# Designing a Minibinder Against a Treponema PIN Domain Nuclease

The target was a PIN domain nuclease from Treponema, possibly one domain of a larger protein.

Target sequence: MHFGESMKVFLDTNILIDYLLKRHPFYDSAKKVFDMCLYKIDGYVTPHSLIDVFYMLSERTDATSDYCRETILKLRTVFCVVGENDASVLAAASNDSFSDFEDSMQNESALFSGSDYIITRNKKDFENSTIPVVTADEFMSLFST

The site was mostly helical, with adjoining loops and a little strand. It was engaged by a 79-residue minibinder, chiefly through the binder's second and third helices.

Starting binder: MTAEELLDKVIERVGDDVDSEDFLIAIIFIFFDEFIEFIREARKNDDDDSDIFVDTDTTRKYQKKFMSELHDLYKERRQ

Structure prediction before any mutation:
Amino acid sequence: MHFGESMKVFLDTNILIDYLLKRHPFYDSAKKVFDMCLYKIDGYVTPHSLIDVFYMLSERTDATSDYCRETILKLRTVFCVVGENDASVLAAASNDSFSDFEDSMQNESALFSGSDYIITRNKKDFENSTIPVVTADEFMSLFST
Amino acid sequence: MTAEELLDKVIERVGDDVDSEDFLIAIIFIFFDEFIEFIREARKNDDDDSDIFVDTDTTRKYQKKFMSELHDLYKERRQ
Repeated sequence: MHFGESMKVFLDTNILIDYLLKRHPFYDSAKKVFDMCLYKIDGYVTPHSLIDVFYMLSERTDATSDYCRETILKLRTVFCVVGENDASVLAAASNDSFSDFEDSMQNESALFSGSDYIITRNKKDFENSTIPVVTADEFMSLFST
Repeated sequence: MTAEELLDKVIERVGDDVDSEDFLIAIIFIFFDEFIEFIREARKNDDDDSDIFVDTDTTRKYQKKFMSELHDLYKERRQ
């Protein structure tokens, strides 16, 4: 834990999608994590996650393109967007412990941000991460005690 | 605009019986323009004229501070 700094969490793309598209049964815990990021903790996401949010909103709802763009602009004020670059691609592609490249890229971004937790719907996707991995429900249980 | 004026505006739109999560979320998704101008004024009063959409690290610090204040004010009013 960082003394004098708020806790840092990295959000798997699915946490954002679960909240924004109201996907049950995951919506309620994702909403609580989102709310924590508004005023208590530092939340980290990637540009790729924001692209997925845009796509899912535009394809799976009646949202206009303007609404989707506005949503991205709002999200980047709530979350710190962790840049992806040549170095992160090299690290992710070189990491044999991750079979899914997208998960490997997210893990590298979580490491770069100095996140204390990776919050994900599916812990197996990140089981080889050096960062503690929790579901949204598990994370919220840490704060209720 | 003051924190209490923004609080009143949000309550007028969504009611005073929503949980605090829905209240804060409404600020981001419904009252974003008002909230951003609130942050811009606060930064200007602290002699910070940086572009709030370029220096997002500073913007998030103000956002968290004001969201925490609004969260506390809303919970007090609901008691």

On the target, the site combined nonpolar and aromatic residues, including Y19, L20, F34, L38, Y39 and V78, with charged ones such as K31, D35 and D42. Each variant carried one mutation and was compared with the reference, the best design up to that point. All structures and outcomes here were computed, and none was tested experimentally.

## 1. E21Q

E21Q was predicted to leave binding essentially unchanged. The glutamate, in binder helix 2, had rested against target D35; glutamine kept that contact and also reached K32. Elsewhere, binder H71 lost its hydrogen bond to target Y39. Removing a negative charge beside an aspartate brought no net benefit, and the starting design remained the reference.

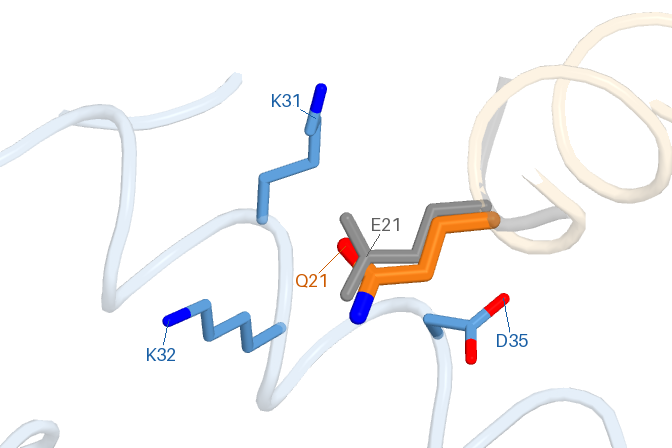
E21Q is shown with the old side chain in gray, the new one in orange, and target K31, K32 and D35 in blue. Each close-up shows one of several predicted models, with close polar atoms joined by dashes; the text counts only contacts that most of the models share.

## 2. I25L

The predicted effect of I25L was strongly positive. Isoleucine in helix 2 had touched target Y19, K31 and F34. Leucine, which branches farther from the backbone, kept these contacts and added L38, probably filling the hydrophobic patch more fully. Binder D19 also gained a salt bridge to target K31, and binder E21 and D22 settled against that lysine, although binder F29 lost contact with target F34. This variant became the reference.

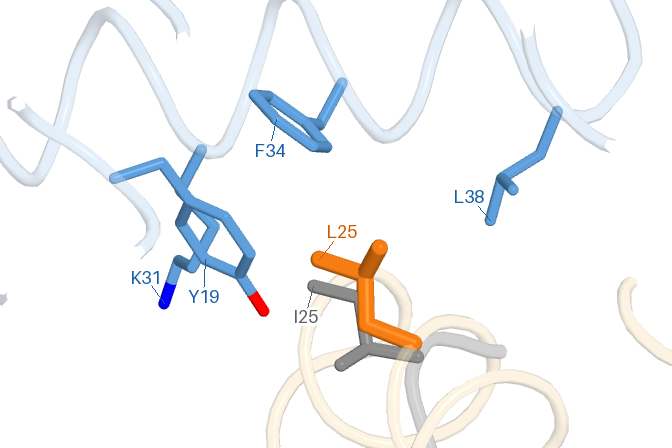
I25L is shown with target Y19, K31, F34 and L38.

## 3. E21M

E21M was predicted to impair binding. In the new reference, the glutamate lay against target K31 and close to the like charge of D35. Methionine removed that repulsion but traded K31 for K32. Binder D19 lost its salt bridge to target K31, and binder L25 left target F34. The glutamate may have helped organize the acidic group around K31, and it was kept.

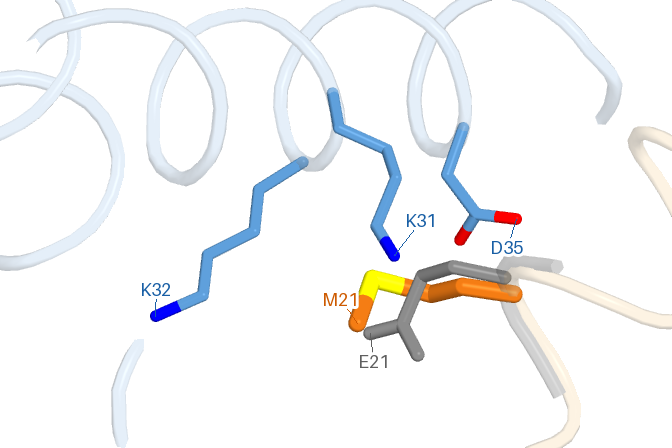
E21M is shown with target K31, K32 and D35.

## 4. H71K

H71K, in helix 3, was predicted to improve binding. Histidine had simply leaned on target Y39. Lysine preserved that contact, hydrogen-bonded to the tyrosine and formed a salt bridge with target D35, so its longer reach and positive charge appeared to suit this spot. Binder F29 also gained target L75, while binder M67 left Y39. The mutation was carried forward alongside I25L.

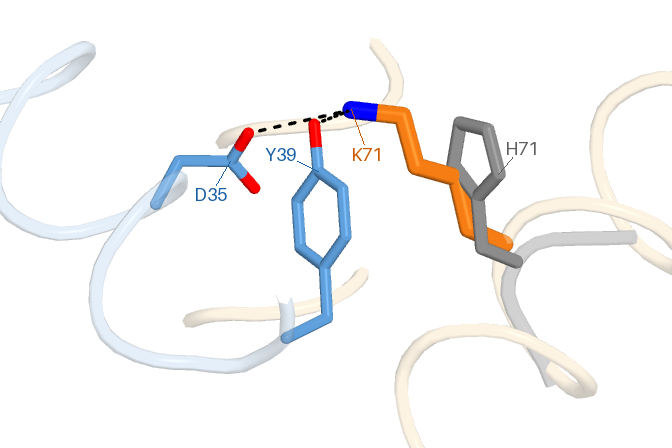
H71K is shown with target D35 and Y39.

## 5. Q63M

For Q63M, the predicted effect was positive. The glutamine in helix 3 had only grazed target C37, L38, T77 and V78, whereas methionine nestled against L38 and V78. A flexible, nonpolar side chain was plausibly a better partner for these aliphatic residues than an amide. Binder F29 gained packing against target K74, and binder F53 lost its packing against T77. Q63M joined the reference.

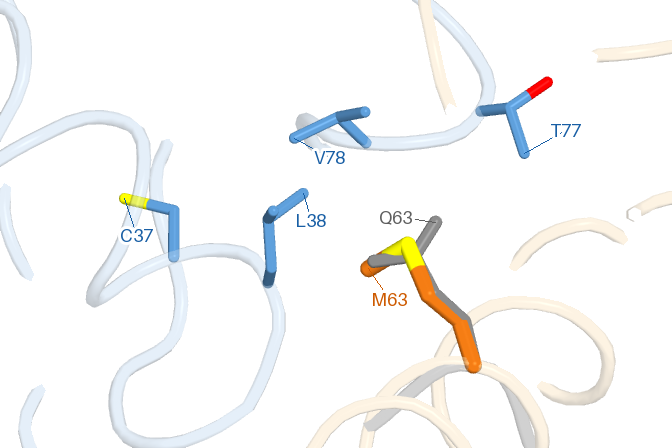
Q63M is shown with target C37, L38, T77 and V78.

## 6. E21M

Introduced into the updated reference, E21M was predicted to impair binding. This time methionine kept the glutamate's contacts with target K31 and D35 and added K32. Nevertheless, the salt bridge from binder D19 to K31 disappeared, as did the packing of binder D22 against it. The repeated losses suggested that the neighbors mattered more than the added contact. E21 stayed.

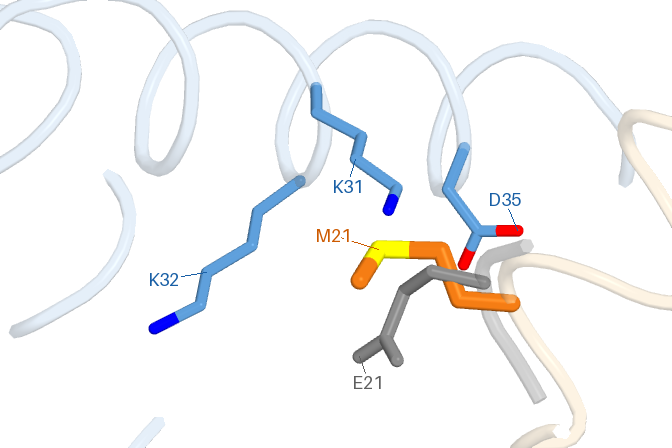
E21M in the updated reference is shown with target K31, K32 and D35.

## 7. F29K

F29K had a strongly negative predicted effect. The phenylalanine in helix 2 had sat among target Y19, L20, K74 and L75, with a backbone hydrogen bond to K74. The variant could not be placed reliably, so its contacts were unknown. A charged lysine probably suited this largely nonpolar pocket poorly, and the mutation was discarded.

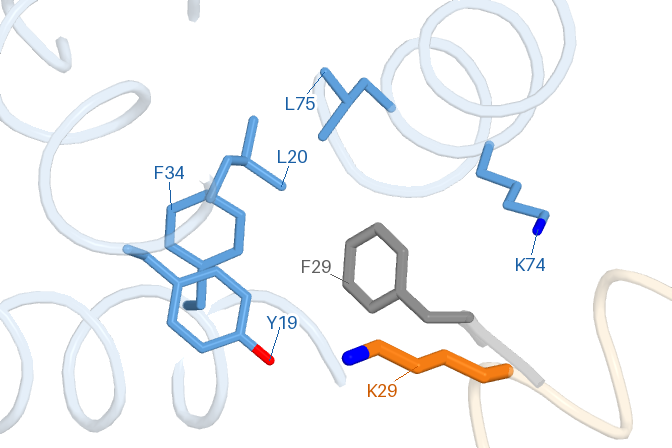
F29K, overlaid on the reference pose, is shown with target Y19, L20, F34, K74 and L75.

## 8. R60V

R60V was predicted to impair binding severely. From helix 3, arginine had hydrogen-bonded to the backbone of target R76, T77 and F79 while lying along the stretch from T77 to C80. No dependable arrangement emerged for the variant. Valine is short and has no side-chain donors, so it presumably could not replace this network. R60 was retained.

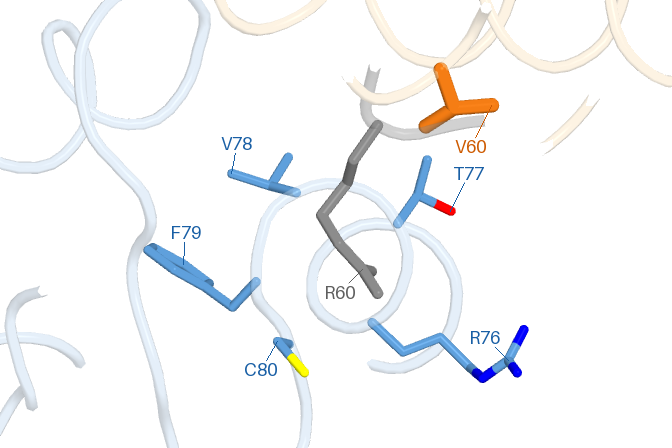
R60V, overlaid on the reference pose, is shown with target R76, T77, V78, F79 and C80.

## 9. L25M

The predicted effect of L25M was neutral. Methionine kept leucine's contacts with target Y19, F34 and L38 and exchanged K31 for D35. Binder F29 gained target F34 but lost packing against K74 and L75. The patch seemed to accept another nonpolar residue able to reach L38, but the reference kept leucine.

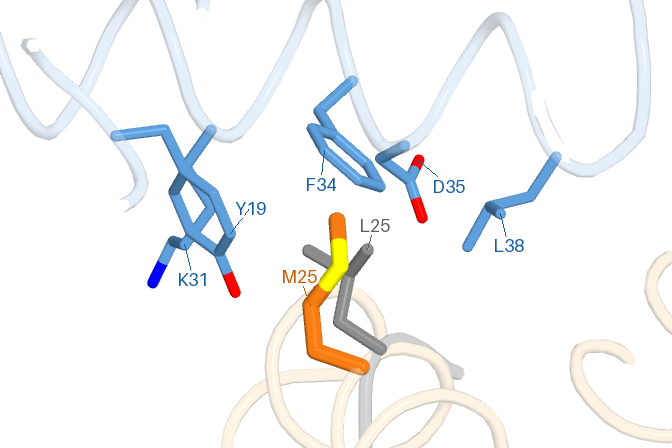
L25M is shown with target Y19, K31, F34, D35 and L38.

## 10. F29N

With F29N, the predicted effect was strongly negative. Asparagine preserved the backbone hydrogen bond to target K74 and made a hydrogen bond to Y19, but all of the ring's packing vanished. Binder F32 also left target T77, and the salt bridge from binder D19 to target K31 broke. A polar bond apparently could not compensate for the lost hydrophobic surface, and F29 stayed.

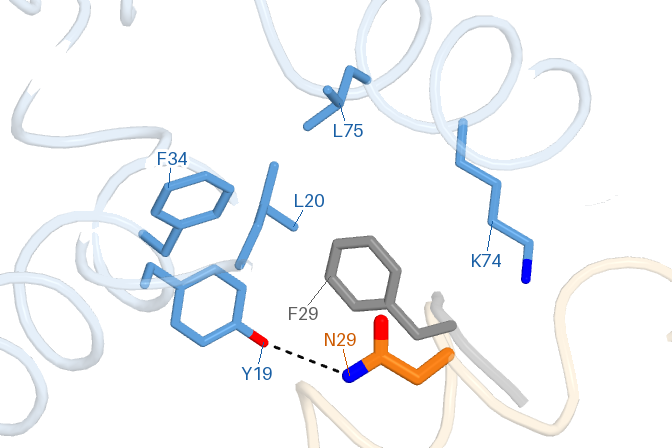
F29N is shown with target Y19, L20, F34, K74 and L75.

## 11. F32V

F32V was predicted to impair binding greatly. This helix 2 phenylalanine had covered target K74 and T77, and the variant yielded no trustworthy complex. Valine was probably too small to span those residues, although a single substitution could not separate size from aromatic character. The reference was unchanged.

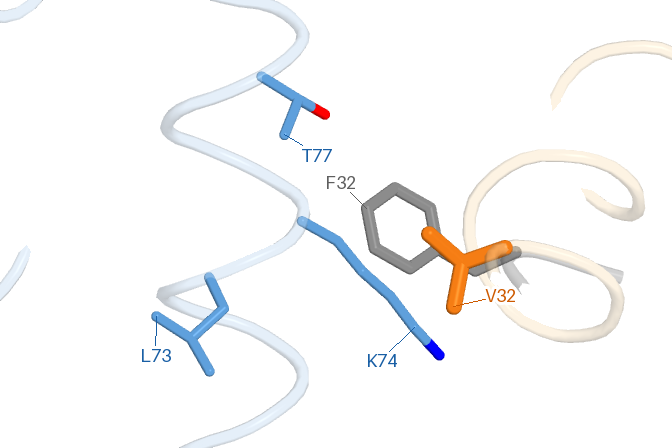
F32V is shown with target L73, K74 and T77.

## 12. F29V

A large negative effect was predicted for F29V. Valine retained only the backbone hydrogen bond to target K74, giving up the packing against Y19, L20, K74 and L75. The binder's acidic residues also lost contacts with target K31, despite some gains around K74 and T77. Together with the lysine and asparagine variants, this suggested that the pocket needed bulk as well as hydrophobicity. F29 was kept.

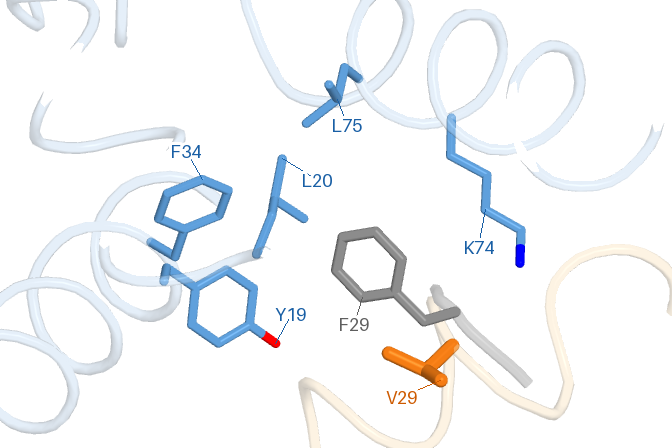
F29V is shown with target Y19, L20, F34, K74 and L75.

## 13. R60W

R60W was predicted to impair binding sharply. Tryptophan touched target D42, F79 and C80 but made none of arginine's hydrogen bonds to the target backbone. The binder shifted position, and its D19 lost the salt bridge to target K31. Bulk alone seemed no substitute for the guanidinium group, so the mutation was dropped.

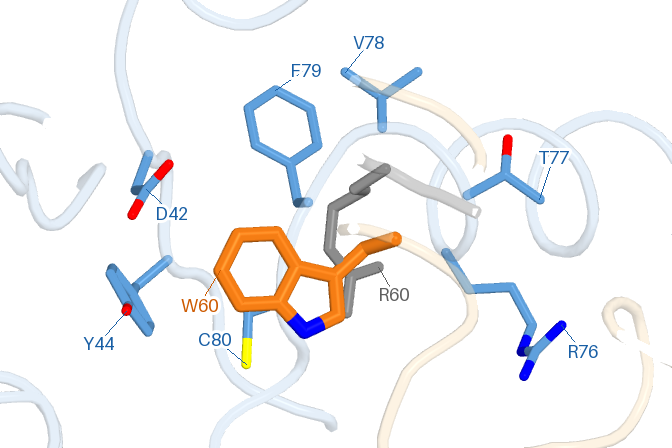
R60W is shown with target D42, Y44, R76, T77, V78, F79 and C80.

## 14. I28E

For I28E, in helix 2, the predicted effect was negative. Glutamate kept isoleucine's contacts with target L38 and V78 and added a hydrogen bond to T77. However, binder L25 lost target F34, and binder F29 lost target L20. Placing a carboxylate against nonpolar residues probably cost more than the new bond repaid. Isoleucine remained.

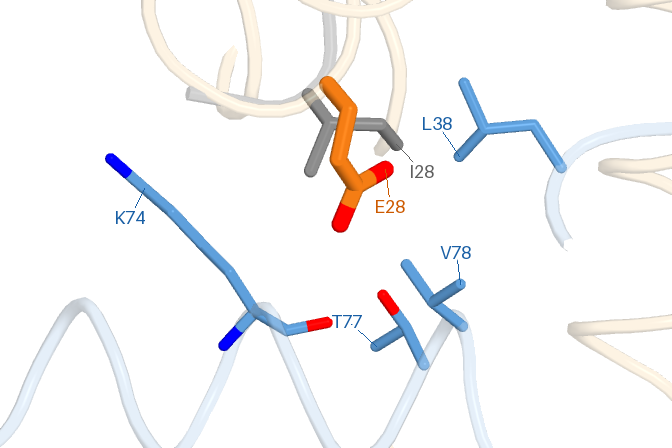
I28E is shown with target L38, K74, T77 and V78.

## 15. E21K

E21K was predicted to impair binding. Lysine touched target K32 and D35 in place of K31 and D35, and formed no salt bridge with the aspartate. As with methionine, binder D19 and D22 lost contacts with target K31. The earlier, neutral glutamine variant had been tested before the D19 bridge appeared, so E21 may have mattered mainly once that bridge was present. It was retained.

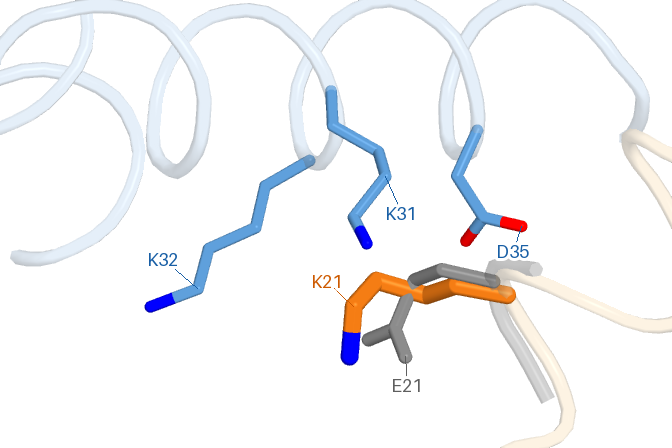
E21K is shown with target K31, K32 and D35.

## 16. K64Y

K64Y made little difference to predicted binding. The helix 3 lysine had formed a salt bridge with target D42, hydrogen-bonded to the backbone of C37 and I41, and touched Y39. Tyrosine kept the I41 and Y39 interactions, lost the C37 bond, replaced the salt bridge with a hydrogen bond and added packing against L38. These exchanges appeared to balance, and the reference kept lysine.

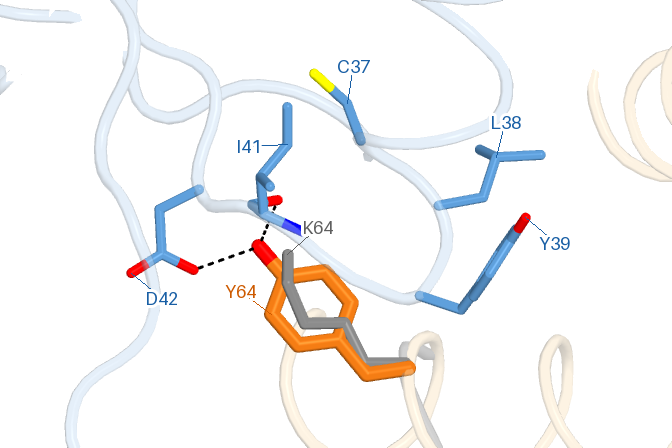
K64Y is shown with target C37, L38, Y39, I41 and D42.

## 17. R60N

The predicted effect of R60N was strongly negative. Asparagine replaced arginine's network with a hydrogen bond to the backbone of target V78 and a contact with C80. Nearby, binder M63 lost target L38 and V78. Taken with valine and tryptophan, this implied that the position needed both long reach and arginine's array of donors. R60 stayed.

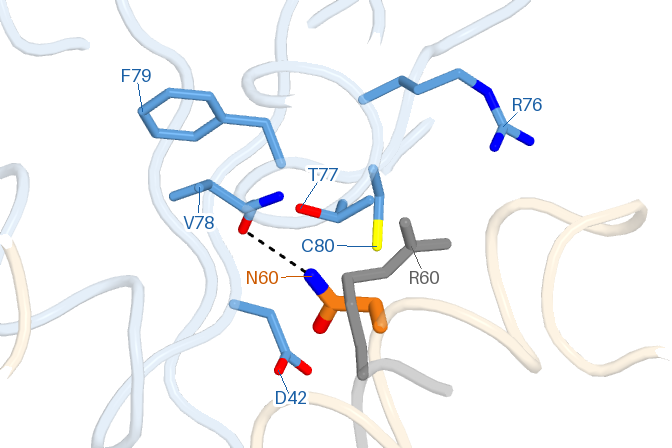
R60N is shown with target D42, R76, T77, V78, F79 and C80.

## 18. F53H

F53H was predicted to leave binding about the same. In this binder loop, either residue made only a backbone hydrogen bond to target R76, which probably explained the tolerance. Binder K64 lost its bond to the backbone of target C37 without evident cost. The mutation was not adopted.

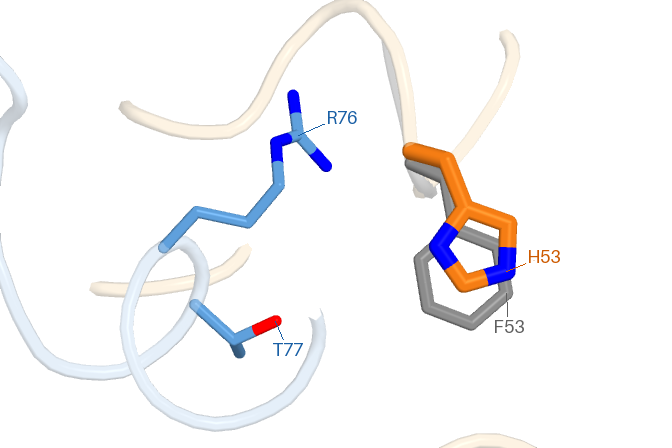
F53H is shown with target R76 and T77.

## 19. L25I

L25I, a return to the starting residue, was predicted to impair binding. Isoleucine still touched target Y19, K31 and F34 but no longer reached L38. Binder F29 also lost packing against target Y19, K74 and L75, while gaining F34. This supported the inference that reaching L38 distinguished leucine and methionine from isoleucine. Leucine was kept.

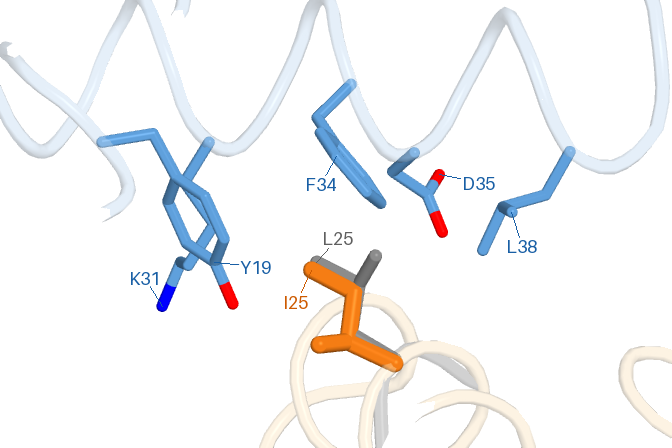
L25I is shown with target Y19, K31, F34, D35 and L38.

## What the target wanted from a binder

The best design was variant 5, which combined I25L, H71K and Q63M. Its interface was modelled with confidence, and it was predicted to bind far better than the starting design.

Final binder: MTAEELLDKVIERVGDDVDSEDFLLAIIFIFFDEFIEFIREARKNDDDDSDIFVDTDTTRKYMKKFMSELKDLYKERRQ

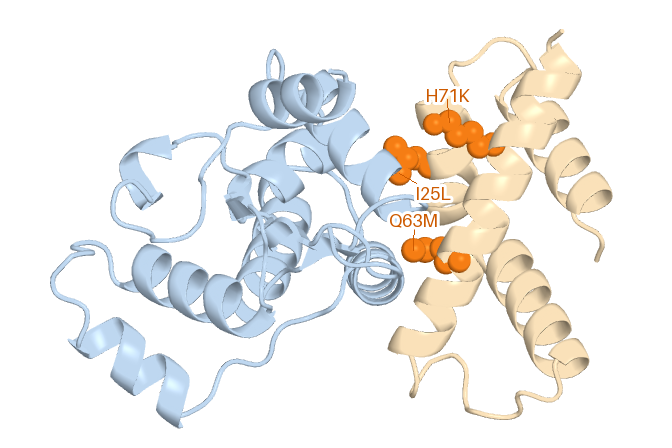
The final complex is shown with the target in pale blue, the binder in pale orange and the mutated side chains as orange spheres.

The predictions favored a hydrophobic center with specific polar anchors around it. Binder F29, F32 and R60 were the least tolerant positions tested. Large aromatic side chains were preferred at 29 and 32, against the target surface running from Y19 and L20 to K74 and T77. Arginine was preferred at 60, where it bonded to the target backbone between R76 and F79.

Around target L38, the models favored nonpolar binder residues: leucine or methionine at 25, isoleucine at 28 and methionine at 63. At the edges, they favored binder K71 beside target D35 and Y39, and keeping binder E21 with D19 and D22 around target K31. Binder position 64 accepted lysine or tyrosine, and position 53 phenylalanine or histidine.

The changes predicted to be worth avoiding were shrinking either central phenylalanine, putting charged or polar groups at 28 or 29, replacing R60, and swapping E21 for methionine or lysine merely because it sat near a like charge.